User: What surface of the target does this minibinder cover? The target is a bacterial KfrB domain-containing protein.

Target sequence: MKQRVLVMNGQRLLQNEQGGQWATSKVDKAGVIKPGIYDIYLAGDADKAKTYAGVIVHADGVSVYQQVGKTLIKHAASDFAKVPGTGIDTSVSYEDGQAHSSSASVKQGRKLSR

Starting binder: QSPEEREIARAYRSMMRAMEVEFPGSEAAERAHQRVYDAYVRAGMSDPKERDRLMLRFFKEYLAAQ

Structure prediction before any mutation:
Amino acid sequence: MKQRVLVMNGQRLLQNEQGGQWATSKVDKAGVIKPGIYDIYLAGDADKAKTYAGVIVHADGVSVYQQVGKTLIKHAASDFAKVPGTGIDTSVSYEDGQAHSSSASVKQGRKLSR
Amino acid sequence: QSPEEREIARAYRSMMRAMEVEFPGSEAAERAHQRVYDAYVRAGMSDPKERDRLMLRFFKEYLAAQ
């Protein structure tokens, strides 16, 4: 089942594909997540040799999804002592396989890619 | 549907299509999102609750048209 996040109007809509159409299963506040469609089902696994800075667009008991530039990164929730909050700019780095997060201000947009 | 609502609905459909082709948080997606709000303001609508209801209605209509 494909899952995505739609952000609009200050709202975060968690969506699942059902019968070829998207259905919204949860609505909450967007925080600092910018408007757009975040296809978290296409997220790539984190490279633990890297540090990632970007907004957390979704987290569940299994995974933490972070928008880093144009790329969605999936972290394992079990790698964190405390899972970072959704809708927060976050820096994630790894030490001995353990993820460490801190609040960060991260600019994202087309300027880096245009 | 009133002329004002038709204009907001058109801006909304344009926003959804832009978000489908642009990466999230891009200037194009943000600008398209801003145009929906601008259309709402141009319609003389100032109630945030009515805006939220209208946006949810337009989302459902957009999905039905896919």

Model: It covers a largely hydrophobic patch of strands and loops around target L6, M8 and the stretch from P35 to Y38, bordered by N9, Q15, K34 and K70. All three binder helices contribute, as does the loop after helix 1. The structures and binding outcomes here are computational estimates, and none has been measured.

User: With the starting binder as the baseline, should the G25N candidate bind worse?

Model: Yes, it is predicted to bind far worse. Binder G25 sits in the loop, where its backbone hydrogen-bonds to the backbone of target P35. With asparagine, no reliable binding arrangement emerges. Glycine may allow a turn or a close approach that a side chain obstructs. G25 stays.

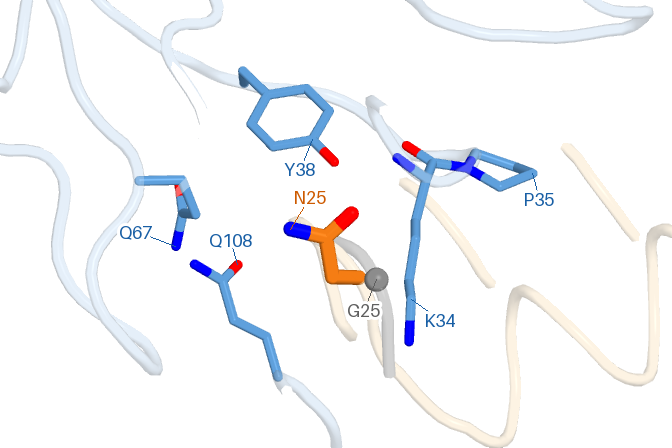
G25N overlaid on the earlier pose, with the old residue gray, the new one orange and target residues, including K34, P35 and Y38, blue. Dashes in these pictures mark polar contacts in a single prediction; the description keeps to bonds found in a majority of the models.

User: Any binding penalty from E20F+E27D?

Model: Yes, a large predicted penalty, so neither is kept. Binder E20 in helix 1 only grazes target I37, and binder E27 in helix 2 has no consistent partner. The candidate cannot be placed with confidence. Such sparse contacts do not explain the loss, and either substitution could be responsible.

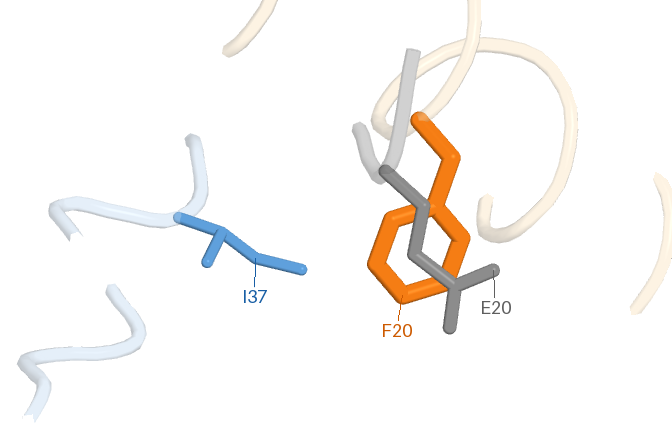
E20F overlaid on the earlier pose, beside target I37.

User: Give me a call on E20W: keep, cut, or indifferent?

Model: Cut; predicted binding worsens sharply. Glutamate only brushes target I37, yet tryptophan alone leaves the binder without a convincing placement. This position at the rim may accommodate a bulky aromatic ring poorly.

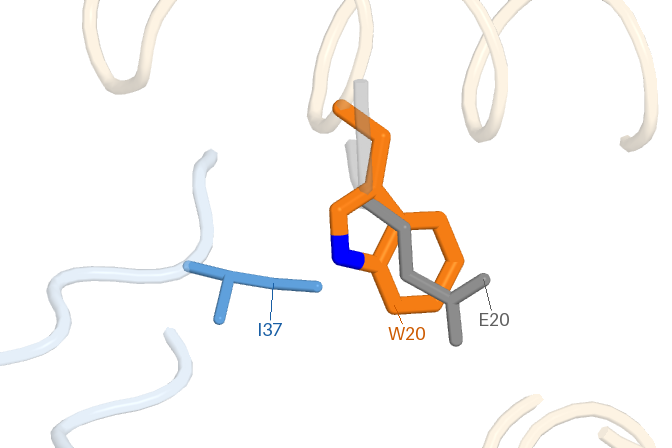
E20W beside target I37.

User: What's the binding outcome of Y12F?

Model: A large predicted improvement, and this candidate becomes the baseline. Binder position 12, in helix 1, rests against target M8 with either ring. The substitution removes only the hydroxyl, so a plausible reading is that a wholly nonpolar ring suits the methionine's surroundings, avoiding the cost of taking a polar group out of water.

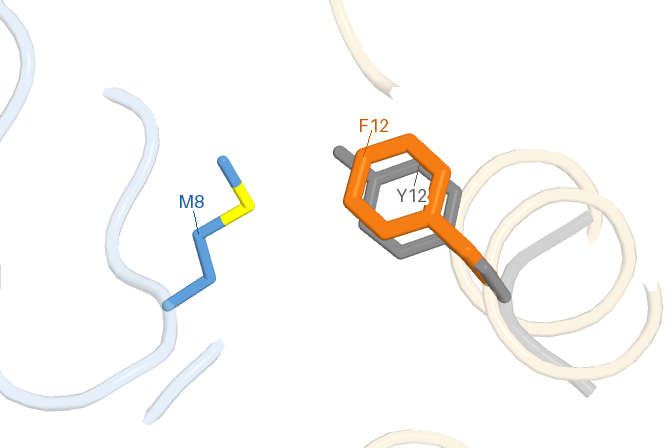
Y12F beside target M8.

User: Should M16F bind worse than that baseline?

Model: Yes, much worse in the prediction. Binder M16 in helix 1 lies against target L6, whereas phenylalanine meets target M8 instead. Binder F59 also gains contact with M8, and binder Y40 gains a hydrogen bond to target N9. The flexible methionine probably fits against L6 in a way the rigid ring cannot, so M16 stays.

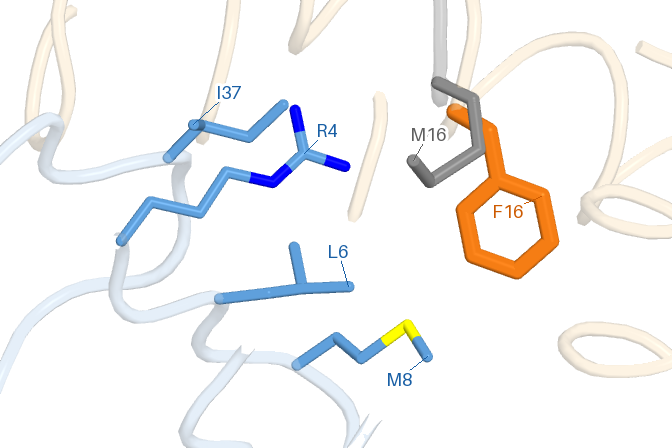
M16F among target R4, L6, M8 and I37.

User: Any binding penalty from R51K?

Model: Yes, a heavy computed penalty, so R51 is retained. Both side chains at this helix 3 position are positive, and both only skim target N9. The contacts do not account for the difference.

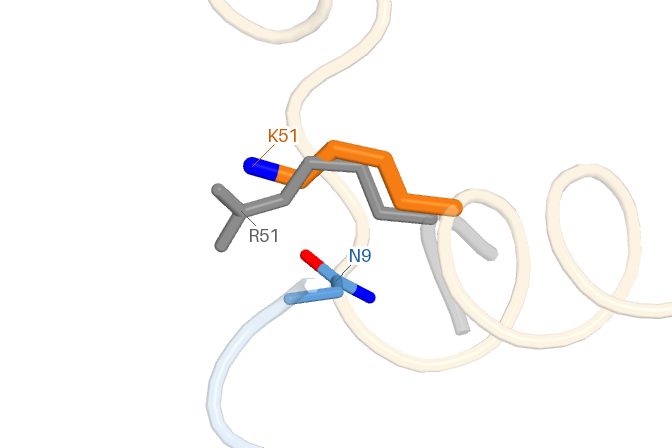
R51K near target N9.

User: Keep, cut, or indifferent on L63Y?

Model: Cut; binding is expected to worsen. Binder L63 in helix 3 leans on target W22. Tyrosine keeps that contact, reaches target Q21 and hydrogen-bonds to target R4, while binder M55 moves from target N9 to L13. Fitting the larger ring may cost more than its added contacts return.

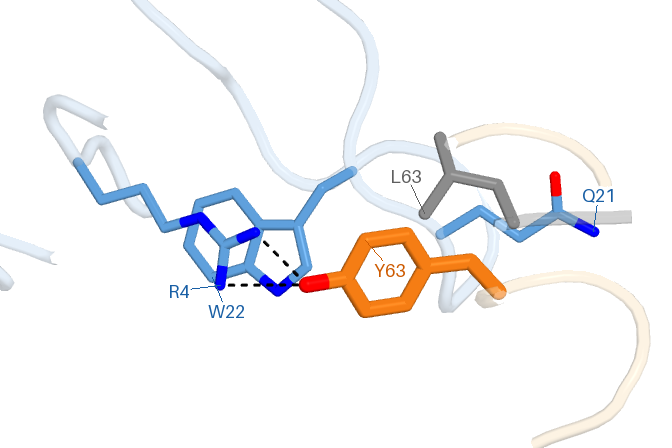
L63Y with target R4, Q21 and W22.

User: What's the binding outcome of F23D?

Model: A predicted improvement, so it joins Y12F in the baseline. Binder F23, in the loop, lies against target K70. Aspartate preserves that contact and adds a salt bridge, although binder M55 loses a contact with target M8. A negative charge appears to suit this lysine better than a hydrophobic ring does.

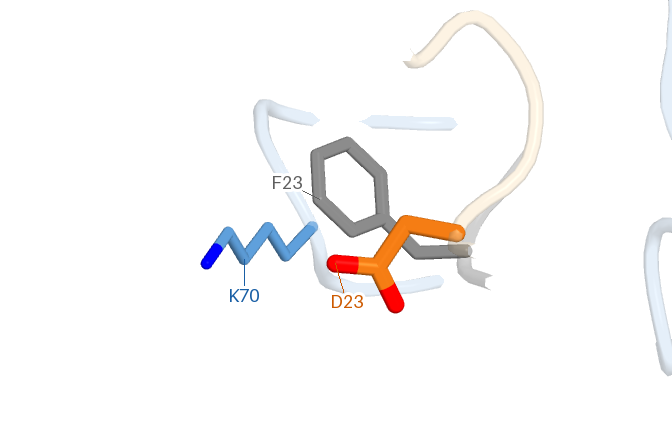
F23D beside target K70.

User: Should the M19F+F59L candidate bind worse than the baseline?

Model: No, it is predicted to bind better, and both substitutions carry forward. In helix 1, binder F19 keeps methionine's contacts with target P35, G36 and I37 and extends to L6. In helix 3, binder L59 stays on target L6 but trades Q15 for M8, a more hydrophobic partner. Either change could improve the packing; this pair alone cannot separate them.

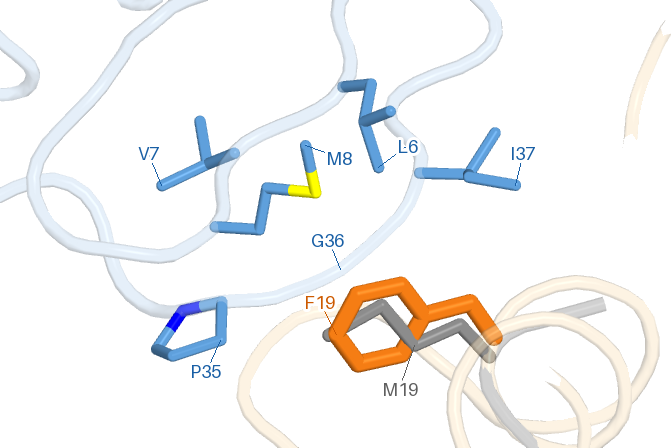
M19F with target L6 to M8 and P35 to I37.

User: Any binding penalty from reverting with F19M?

Model: None predicted, and no bonus either, so the baseline keeps F19. Methionine gives up target L6 but still covers P35, G36 and I37. Because this candidate retains binder L59, it suggests that F59L supplies most of the pair's gain.

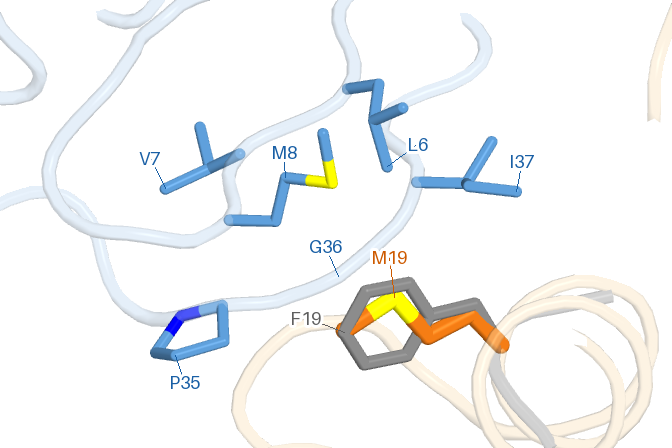
F19M with target L6 to M8 and P35 to I37.

User: What's your call on F19L: keep, cut, or indifferent?

Model: Indifferent; modelled binding is flat, and F19 remains. Leucine loses the ring's contacts with target L6 and P35 while holding on to G36 and I37. A nonpolar side chain covering that smaller area seems sufficient.

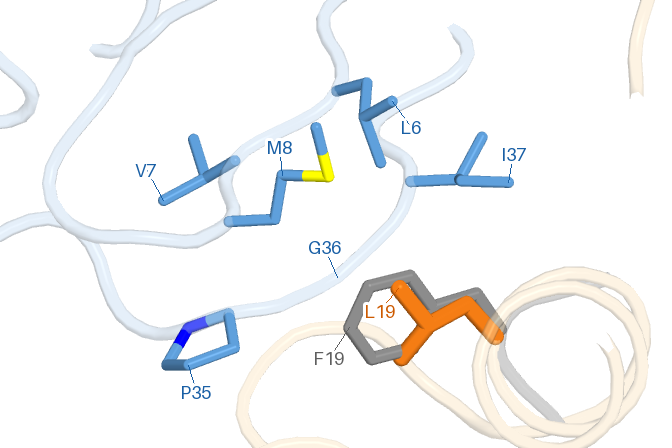
F19L with target L6 to M8 and P35 to I37.

User: What's the binding outcome of F19I+G25L?

Model: A steep predicted reduction, leaving the baseline unchanged. Binder F19 covers target L6 and P35 to I37, and binder G25 bonds to the backbone of P35, but the candidate has no dependable bound structure. Losing glycine is the likelier cause, given G25N, though isoleucine's branching near the backbone could also matter.

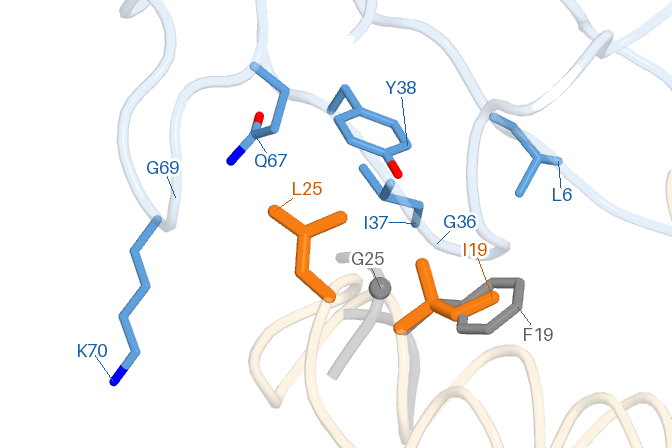
F19I+G25L overlaid on the earlier pose, with target residues including L6, G36, I37 and Y38.

User: Should E30Y+H33V bind worse than the baseline?

Model: Yes, far worse by prediction, so both helix 2 residues stay. Binder E30 forms a salt bridge with target K34 in the starting design, but only brushes K34 and P35 in this baseline. Binder H33 nestles against target M8 and P35 and hydrogen-bonds to the backbone of N9. The candidate's placement is uncertain. Valine's side chain cannot make that bond, which may explain the loss, but the effect of E30Y is not isolated.

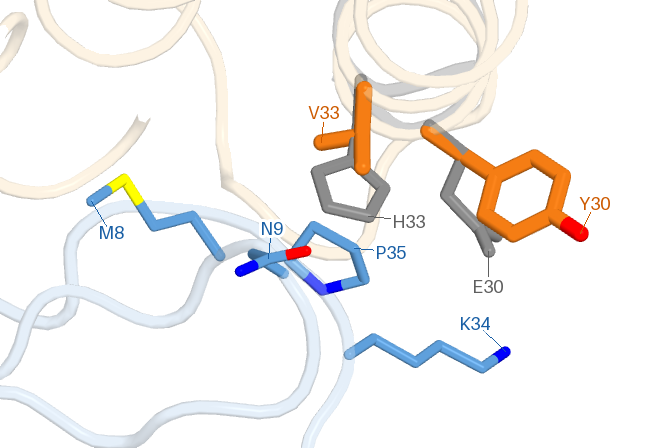
E30Y+H33V overlaid on the earlier pose, with target M8, N9, K34 and P35.

User: Any binding penalty from F19M+E20A?

Model: Neither a penalty nor a bonus is predicted, and the baseline stands. Methionine again loses target L6 while keeping P35 to I37, and alanine grazes target I37 as glutamate does. Since F19M alone is neutral, binder position 20 apparently does not need its charge, and a small, helix-friendly residue serves.

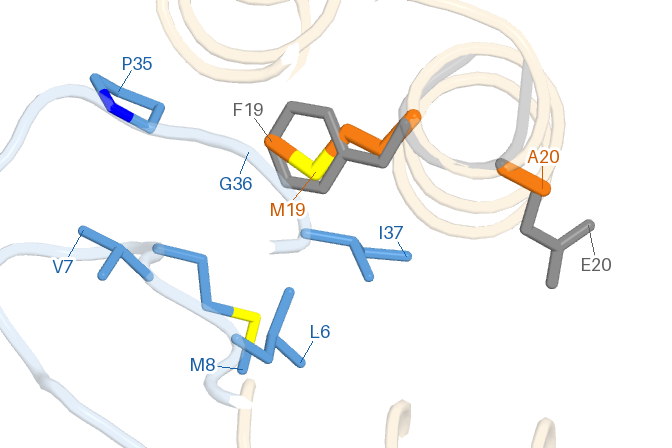
F19M+E20A with target L6 to M8 and P35 to I37.

User: Give me a call on F19N+D23P: keep, cut, or indifferent?

Model: Cut; computed binding falls a long way. The baseline has binder F19 on target L6 and P35 to I37, and binder D23 paired with target K70, while the candidate finds no trustworthy fit. Asparagine brings a polar group to a hydrophobic patch, and proline removes the charge and constrains the loop. Either or both may be to blame.

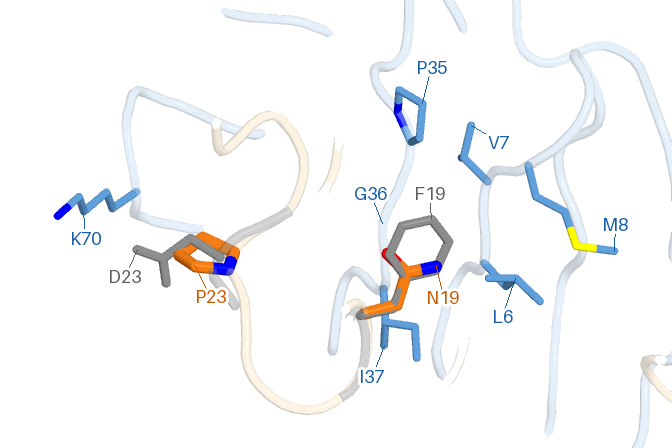
F19N+D23P overlaid on the earlier pose, with target residues including L6, P35, I37 and K70.

User: What's the binding outcome of E20P?

Model: A large predicted reduction, so it is dropped. Glutamate's light touch on target I37 gives way to no stable contact, and the binder shifts. Binder F12 loses target M8, binder M16 loses target L6, and binder F19 loses target G36. Proline lacks the backbone NH used in helical hydrogen bonds, so it probably distorts helix 1 and displaces these neighbors.

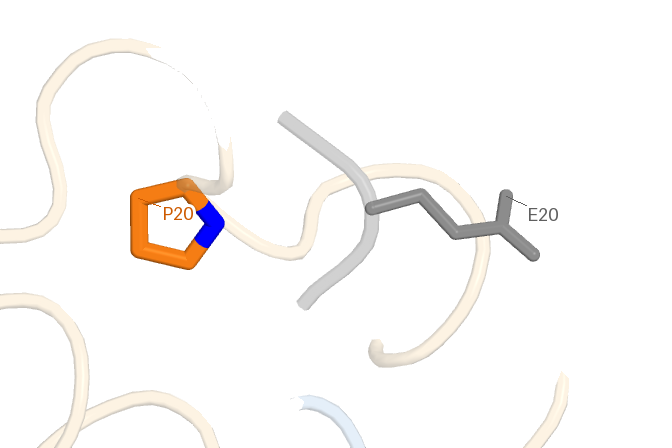
E20P, with the old binder overlaid on the new pose.

User: Which design is best overall?

Model: The one carrying Y12F+M19F+F23D+F59L. It is predicted to bind far better than the start, with a confidently modelled interface.

Its sequence: QSPEEREIARAFRSMMRAFEVEDPGSEAAERAHQRVYDAYVRAGMSDPKERDRLMLRFLKEYLAAQ

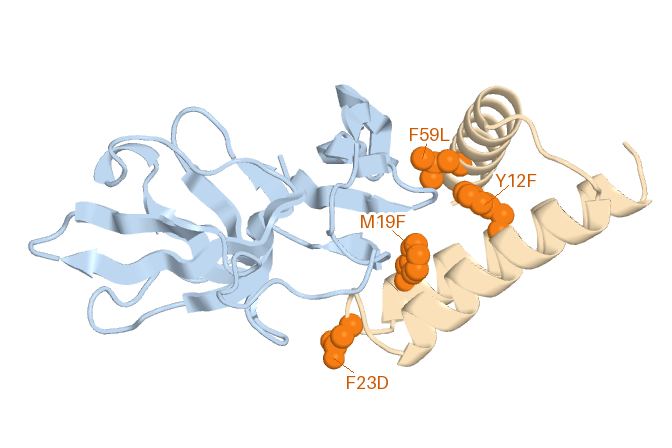
The whole final complex, with the target pale blue, the binder pale orange and side chains that differ from the start as orange spheres.

User: What does this target want from a binder?

Model: The predictions favor well-fitted nonpolar side chains over target L6 and M8: phenylalanine at binder position 12, methionine at 16 and apparently leucine at 59. Position 19, over target G36 and I37, accepts phenylalanine, methionine or leucine. At 63, leucine is preferred to tyrosine against target W22.

Around that patch, they favor binder D23 opposite target K70, binder G25 at the backbone of target P35, and probably binder H33 at the backbone of target N9. The final model also has binder M15 on target M8, and binder D52 and M55 on target N9, though no substitution tests them.

On the binder, they argue against replacing G25, swapping R51 for lysine, putting phenylalanine at 16, or putting proline or a large aromatic at 20, where glutamate or alanine suffices. Added contacts alone do not ensure better predicted binding; side chains that match the local shape and charge are favored.